# Designing a minibinder for the sulfate transporter of Mycolicibacterium poriferae

Target sequence: MTDQAAPDVVTIRSRIRQARPPQLEMSVYRRHNAVVLTVRGELDASNTVHLASRILPFASTRHDLVLDLSSMTFVAAGGIQLLMAMAVRFRNESCPWALVTGPQLARVLRLTPHAAALPAVATVTEGISLTAEAGRQSRHIHVAG

Starting binder: MLSREERIRRLQRLQQANDRRLELFERLLERLERRGGDERFREYIRRLMERPIRGFVRAFDAVFS

Co-folded model of the target and the binder:
């Protein structure tokens, strides 16, 4: 056994900052015809606009959108307002989308009867299938006489 | 016309005001659900937030349009 290399420890030597609340982290990746946006951390009124500014540009890219919030560690009750506002925007942009939920989102989705119209799913894989089905339904629309 | 920064502050204040009510409604709905209570009453509680939520949606659109 040699001391070839310890596991790489990323040492952040940036000058300290006073402690701050946990921040939102978002990763973006492509899967099939969908862009998957995975958000982690805590959502409340202090960072709602920031998160929206990161997500909304994807509504006009013509890709299906999977918004994965299943790993959020906290979502304030007011998060339902953001979800409803984004749903209106995605509809107006004709952006097929899905919302991957978890325990934190399940809490807030119960706060309005209109949340039942949100395209909520349990997994990213289900989200991809849901958005693909929406595309197929558009191609299969027929004029009934 | 308000600047974008002013519209953002207004949106954040509106969200904060609604958050308190929504937190109270959430606790009430959880209690009612555990009891297996009347679905009509739970629905009434949810409807109390419809107008405030629509107000937020309009203010949000003013920021991101």
């Amino acid at each position: 056994m040699t001391d070839q290399a310890a596991p790489d420890v990323v040492t952040i030597r940036s000058r300290i900052r006073q402690a701050r609340p946990p921040q939102l982290e978002m990763s973006v990746y492509r899967r099939h015809n969908a862009v998957v946006l995975t958000v982690r951390g805590e959502l409340d009124a202090s960072n709602t606009v920031h998160l929206a500014s990161r997500i909304l540009p994807f509504a006009s890219t013509r890709h299906d959108l999977v918004l994965d919030l299943s790993s959020m560690t906290f979502v304030a009750a007011g998060g339902i307002q953001l979800l409803m506002a984004m749903a209106v925007r995605f509809r107006n942009e004709s952006c097929p989308w899905a919302l991957v939920t978890g325990p934190q989102l399940a809490r807030v989705l119960r706060l309005t009867p209109h949340a039942a119209a949100l395209p909520a799913v349990a997994t990213v894989t289900e989200g991809i299938s849901l958005t693909a089905e929406a595309g197929r339904q558009s191609r299969h629309i027929h004029v009934a006489g | 016309m308000l600047s974008r920064e002013e519209r953002i502050r207004r949106l954040q204040r509106l969200q904060q005001a609604n958050d308190r009510r929504l937190e109270l409604f959430e606790r009430l709905l959880e209690r009612l659900e555990r009891r297996g209570g009347d679905e009509r009453f739970r629905e009434y509680i949810r409807r109390l937030m419809e107008r405030p939520i629509r107000g937020f949606v309009r203010a949000f659109d003013a920021v991101f349009s």

All structures and changes in binding described here are computed predictions, and none has been confirmed by measurement.

## L22F + E43S + F60L

In the starting binder, L22 rests against target A77, I80, Q81 and L111, E43 grazes P113, and F60 lies against A52, L56, L82 and A85. What does L22F + E43S + F60L do?

The modelled interface deteriorates sharply. F22 keeps only target A77 and Q81, S43 has no lasting contact, and L60 scarcely reaches the ring's former partners. Leucine may be too small for that hydrophobic patch, though the losses at 22 could also matter.

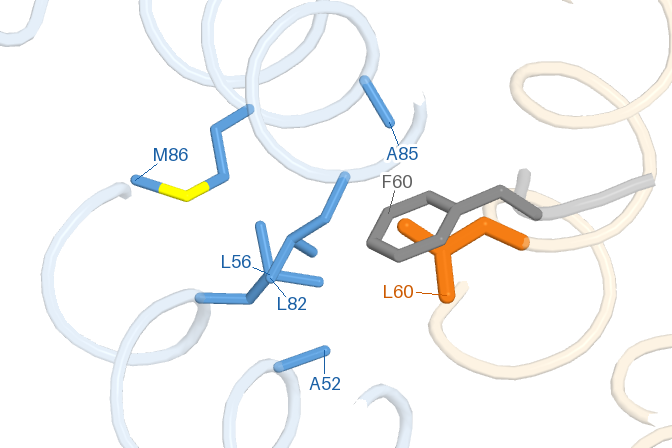
F60L is shown with target A52, L56, L82 and A85, the old side chain in gray, the new one in orange and target residues in blue. Throughout, dashed lines are the polar contacts of just the one model drawn; the text goes by what most predictions agree on, which may be fewer bonds.

## Q12N + Q16H + F56D + F60M

Binder Q12 and Q16 skim target A45, while F56 covers Q81 and A85 beside the F60 patch. How does Q12N + Q16H + F56D + F60M fare?

The modelled interface deteriorates greatly, with no reliable placement of the binder. Removing both rings and putting a charge near nonpolar surface is a plausible cause.

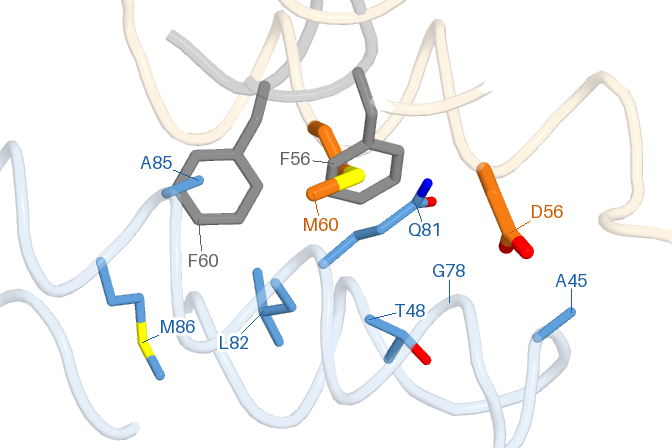
F60M and F56D are shown with target Q81, L82, A85 and M86.

## E30A + E50K + F64V

Binder E30 has no stable partner, E50 hydrogen-bonds to target H114, and F64 spans V49, A52, S53 and L56. What follows from E30A + E50K + F64V?

Here the modelled interface deteriorates severely, and the binding position becomes uncertain. Valine probably cannot cover the ring's footprint, although the charge reversal at binder position 50 may contribute.

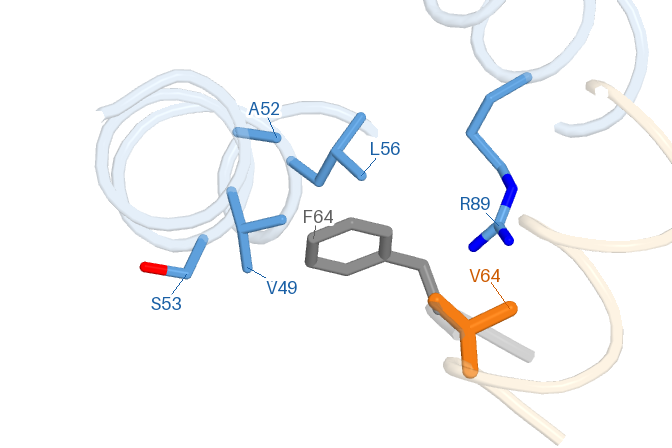
F64V, overlaid on the earlier design's pose, is shown with target V49, A52, S53 and L56.

## Q12Y + F56K + F64N

Binder Q12 brushes target A45 and S46, F56 covers Q81 and A85, and F64 spans V49, A52, S53 and L56. What happens with Q12Y + F56K + F64N?

No dependable pose emerges, and the modelled interface deteriorates sharply. Lysine and asparagine likely substitute poorly for rings that cover largely nonpolar surface.

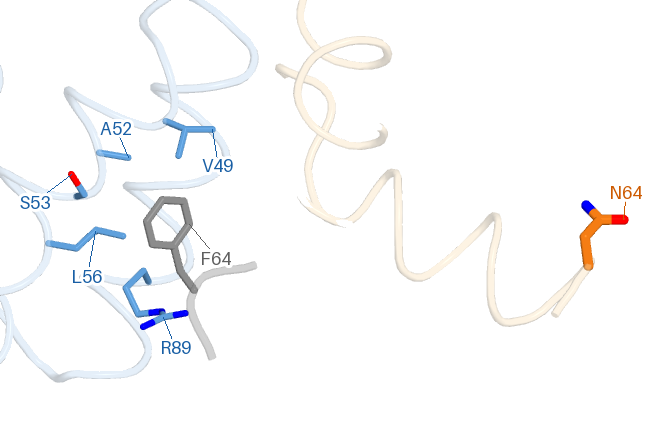
F64N, overlaid on the earlier design's pose, is shown with target V49, A52, S53 and L56.

## F56Y + F60W + F64Y

On the binder's second helix, F56 touches target Q81 and A85, F60 touches A52, L56, L82 and A85, and F64 extends to V49 and S53. What comes of F56Y + F60W + F64Y?

The modelled interface deteriorates heavily, leaving no trustworthy pose. Aromatic character alone seems insufficient: the added bulk or polar groups may not fit, but no single position can be blamed.

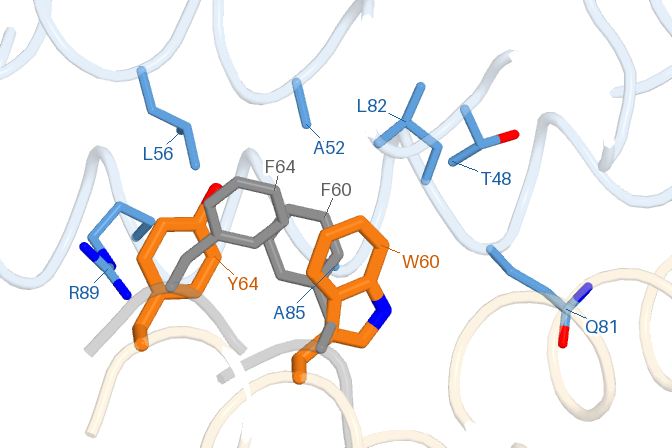
F64Y and F60W, overlaid on the earlier design's pose, are shown with target A52, L56, L82 and A85.

## I8Y + Q15S + F56Y

Binder I8 touches target V49, Q15 lies against A45 and hydrogen-bonds to T48, and F56 covers Q81 and A85. How does I8Y + Q15S + F56Y compare?

The modelled interface is essentially unchanged, and the starting binder remains the running best. Both tyrosines keep their predecessors' partners, while S15 loses the hydrogen bond. Tyrosine appears tolerable at 56, which points to F60W or F64Y as the previous mutant's trouble.

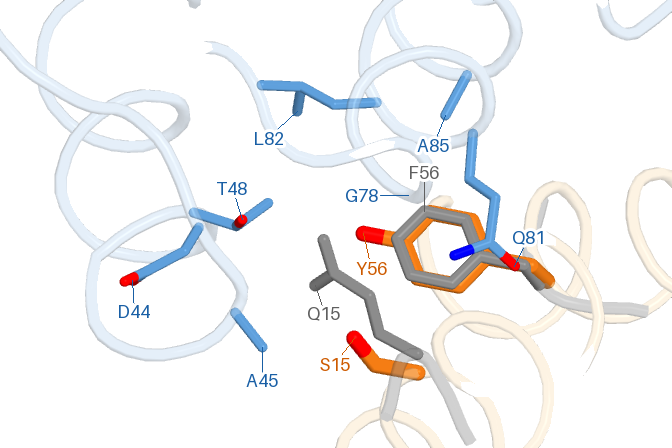
Q15S and F56Y are shown with target A45, T48, Q81 and A85.

## Q15A + L22M + R46K + E50A

Binder Q15 hydrogen-bonds to target T48, R46 to the R110 backbone and E50 to H114, while L22 sits against A77, I80, Q81 and L111. What is the effect of Q15A + L22M + R46K + E50A?

The modelled interface deteriorates markedly, and the binder has no convincing pose. Disturbing several polar contacts along with the packing at binder position 22 may be too much at once.

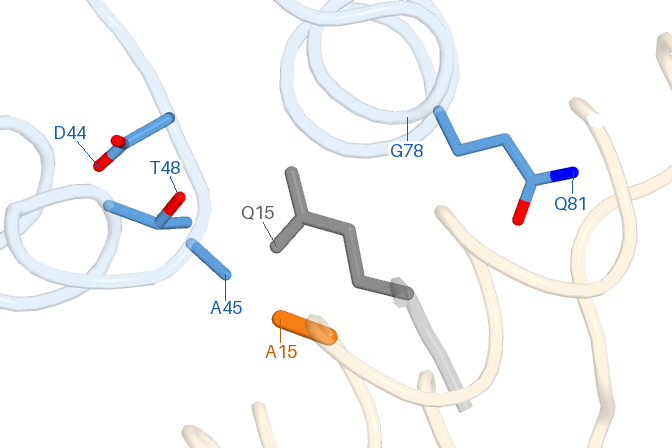
Q15A is shown with target A45, T48, G78 and Q81.

## E43R + R46Q + F60Y + D61N

Binder E43 grazes target P113, R46 bonds to the R110 backbone, F60 covers A52, L56, L82 and A85, and D61 forms a salt bridge with R89. Where does E43R + R46Q + F60Y + D61N lead?

The modelled interface deteriorates by a wide margin. Binder Q46 bonds to the target L111 backbone instead, N61 loses the salt bridge, and Y60 leaves L82. A hydroxyl may suit that nonpolar patch badly, and a new bridge from binder E30 to target R107 does not make up the loss.

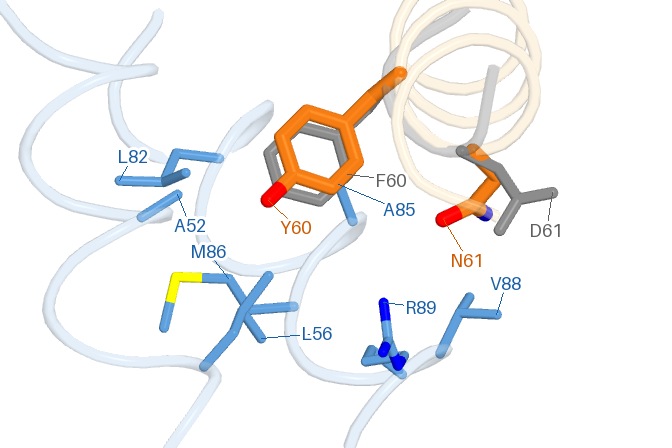
F60Y and D61N are shown with target L56, L82, A85 and R89.

## N18Q + L29A + V57I

Binder N18 hydrogen-bonds to target Q81, L29 skims L111, and V57 sits on M84, A85 and V88. What does N18Q + L29A + V57I change?

The modelled interface deteriorates. Q18 touches target A77 and Q81 without the hydrogen bond, A29 loses contact, and I57 retains only A85. Asparagine's shorter reach may suit Q81 better, but these effects cannot be separated.

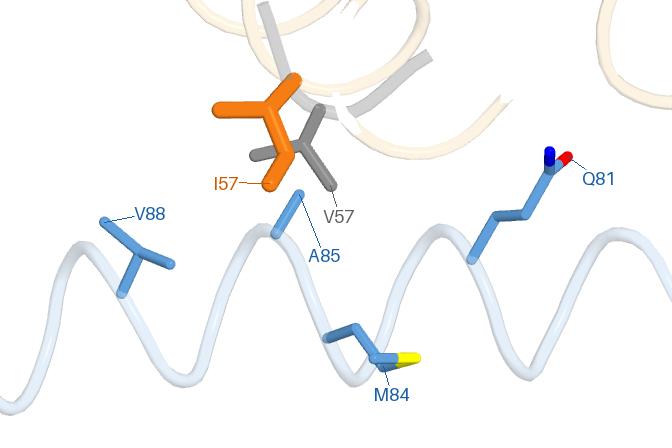
V57I is shown with target M84, A85 and V88.

## P52L + V57I + D61Q

Binder P52 grazes target Q81, V57 sits on M84, A85 and V88, and D61 pairs with R89. How does P52L + V57I + D61Q turn out?

The modelled interface improves, and this mutant becomes the running best. I57 touches target M84 and A85, Q61 gives up the salt bridge, and binder E30 gains a bridge to R107 and contact with L111.

The mutated residues' contacts do not explain the gain. Replacing a proline may steady the binder's second helix. V57I also appears in the previous mutant, so it does not settle the outcome alone.

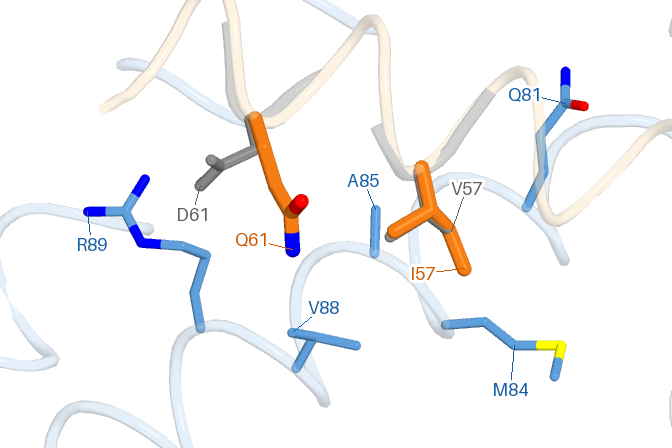
V57I and D61Q are shown with target M84, A85, V88 and R89.

## E23S + E26L + E50T + A62R

In the new running best, E23 skims target A77, E26 bridges to R107 and touches L111, E50 bonds to H114, and A62 has no stable partner. What does E23S + E26L + E50T + A62R bring?

The modelled interface improves, making this the running best, with the earlier three mutations retained. L26 nestles against target V108 and L111, while S23, T50 and R62 make little or no contact. Leucine plausibly suits this hydrophobic spot, with binder E30 still pairing with R107, although E26L is not tested alone.

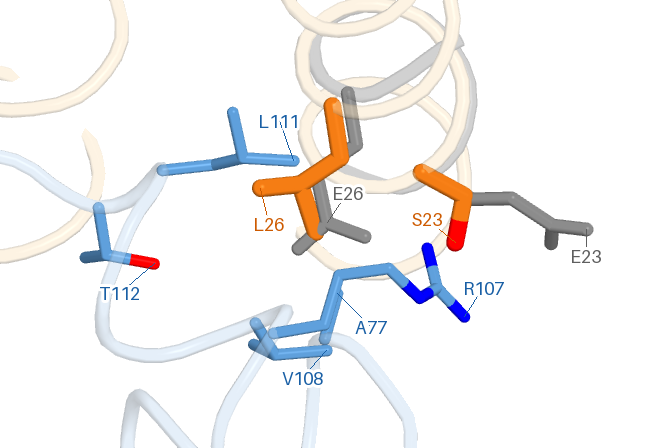
E26L and E23S are shown with target A77, R107, V108 and L111.

## L29E + E30R + E33D + R46K

Binder L29 skims target L111, E30 and E33 bridge to R107 and R110 respectively, and R46 now rests on P113. What results from L29E + E30R + E33D + R46K?

Against the running best, the modelled interface deteriorates. Both salt bridges vanish, while E29 and K46 keep their predecessors' contacts. Binder R30 is probably repelled by the target's arginines, and D33 may be too short to reach R110.

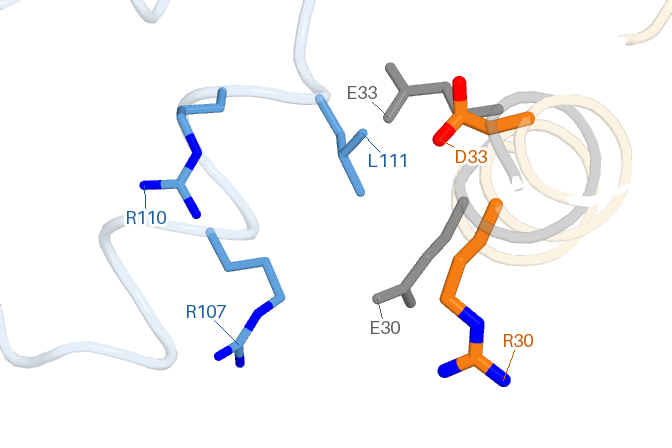
E30R and E33D are shown with target R107, R110 and L111.

## D19E + E33D + F56Y

Binder D19 hydrogen-bonds to target Q81 and the G78 backbone, E33 pairs with R110, and F56 covers Q81 and A85. How does D19E + E33D + F56Y perform?

The modelled interface holds about level, and the running best stays. E19 bonds to the backbone of target A77 and G78, and Y56 keeps the ring's contacts. D33 again loses the bridge, so that bridge may be dispensable or offset by the new contacts.

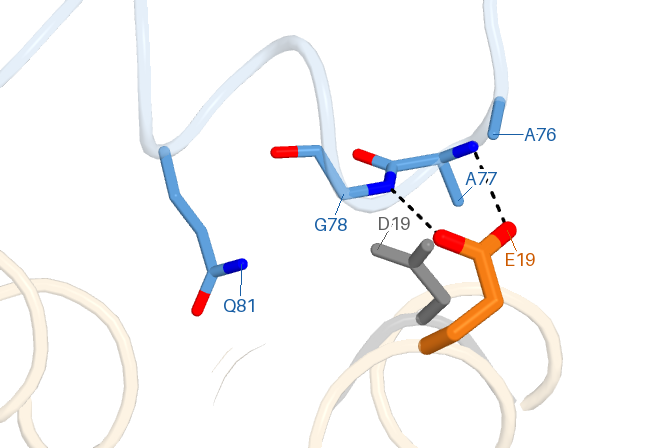
D19E is shown with target A76, A77, G78 and Q81.

## Q15L + N18S + I57K + F60L

Binder Q15 and N18 hydrogen-bond to target T48 and Q81 respectively, I57 sits on M84, A85 and V88, and F60 covers A52, L56, L82 and A85. What happens under Q15L + N18S + I57K + F60L?

The modelled interface deteriorates steeply. S18 keeps its hydrogen bond, L15 cannot, and K57 brings a charge to the same nonpolar partners. L60 holds only target A85, again suggesting that leucine underfills this patch.

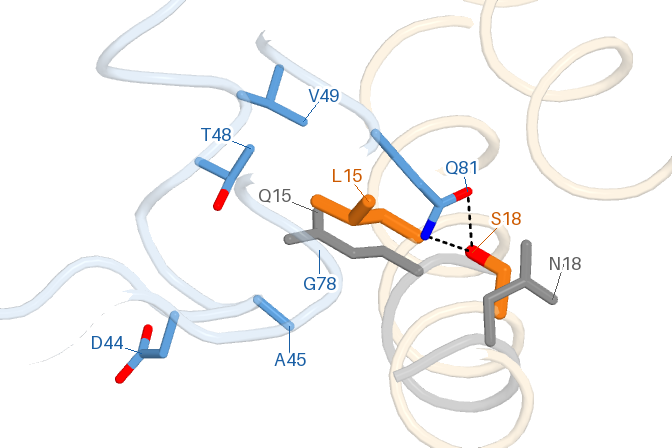
Q15L and N18S are shown with target A45, T48, G78 and Q81.

## Q15L + D19E + F56L

Binder Q15 bonds to target T48, D19 bonds to G78 and Q81, and F56 covers Q81 and A85. What does Q15L + D19E + F56L yield?

This time the modelled interface deteriorates. L15 and E19 touch target T48 and A76 respectively without hydrogen bonds, and binder L56 loses A85. Since D19E is tolerated in another mutant, the leucines or the combination are likelier causes.

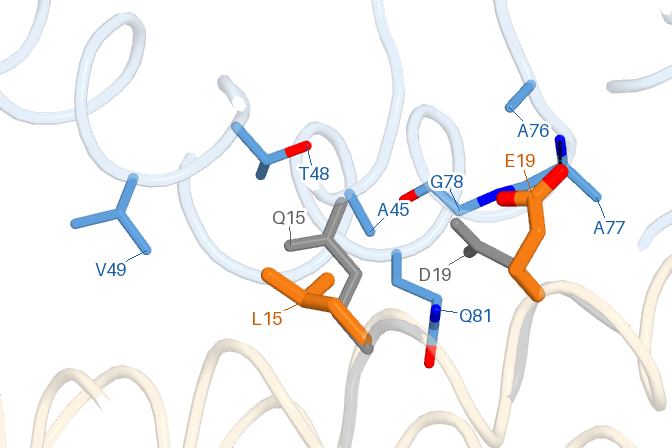
Q15L and D19E, with the old binder overlaid on the new pose, are shown with target T48, A76, G78 and Q81.

## Q12A + Q16I + E33K + F64L

Binder Q12 and Q16 lie by target A45, E33 pairs with R110, and F64 spans V49, A52, S53 and L56. How does Q12A + Q16I + E33K + F64L fare?

The modelled interface deteriorates. I16 still touches target A45, but K33 loses the bridge. L64 keeps the backbone hydrogen bond to target R89 and otherwise holds only L56. Reduced coverage and a positive charge near R110 may both contribute.

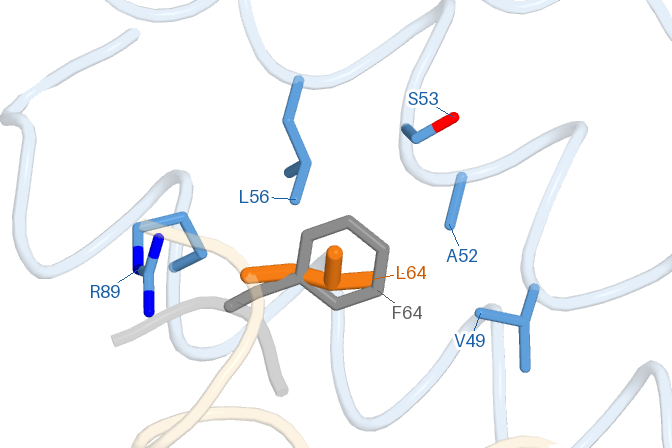
F64L is shown with target V49, A52, S53, L56 and R89.

## D19N + L26K + F64L

Binder D19 bonds to target G78 and Q81, L26 rests on V108 and L111, and F64 spans V49, A52, S53 and L56. What comes of D19N + L26K + F64L?

The modelled interface deteriorates sharply. N19 preserves the hydrogen bonds, but K26 loses target V108, L64 only skims its patch, and binder E33 parts from R110. Lysine near the target's arginines probably compounds the loss of the ring.

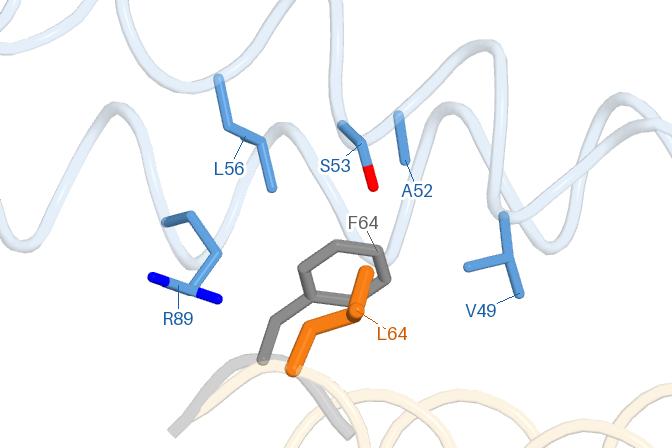
F64L is shown with target V49, A52, S53, L56 and R89.

## The overall best design

The best design carries E23S + E26L + E50T + P52L + V57I + D61Q + A62R. Its interface is confidently predicted and, in the model, greatly improved over the start.

Final binder: MLSREERIRRLQRLQQANDRRLSLFLRLLERLERRGGDERFREYIRRLMTRLIRGFIRAFQRVFS

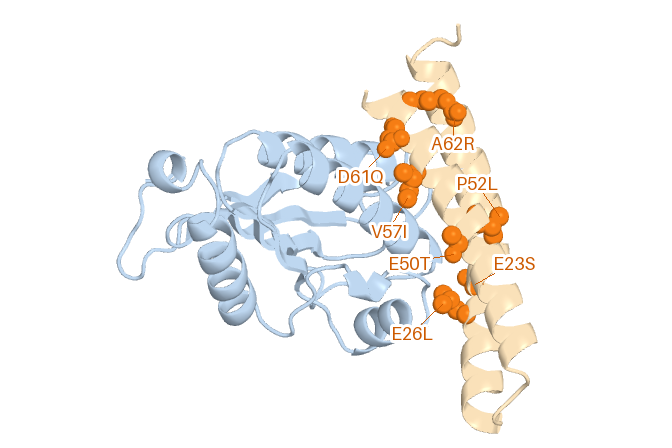
The final complex has the target in pale blue, the binder in pale orange and the side chains that differ from the start as orange spheres.

## What this target wants from a binder

The predictions favor phenylalanine at binder positions 60 and 64, covering the largely hydrophobic surface of target V49, A52, L56, L82 and A85. Every mutant replacing either ring fares worse, though always with other mutations present. Binder position 56 accepts phenylalanine or tyrosine over target Q81 and A85, and the isoleucines at binder 53 and 57 suit M84 and its neighbors.

On the binder's first helix, the favored pattern is leucine at 22 against target A77 and Q81, leucine at 26 against V108 and L111, and glutamate at 30 and 33 facing R107 and R110. Polar side chains at binder 15, 18 and 19 supply hydrogen bonds to target T48, Q81 and the G78 backbone, with some room for substitution.

The predictions argue against smaller, bulkier or more polar replacements at binder 60 and 64, charges at 56 and 57, and positive residues at 26, 30 and 33. The starting bonds from binder E50 to target H114 and from D61 to R89 appear expendable.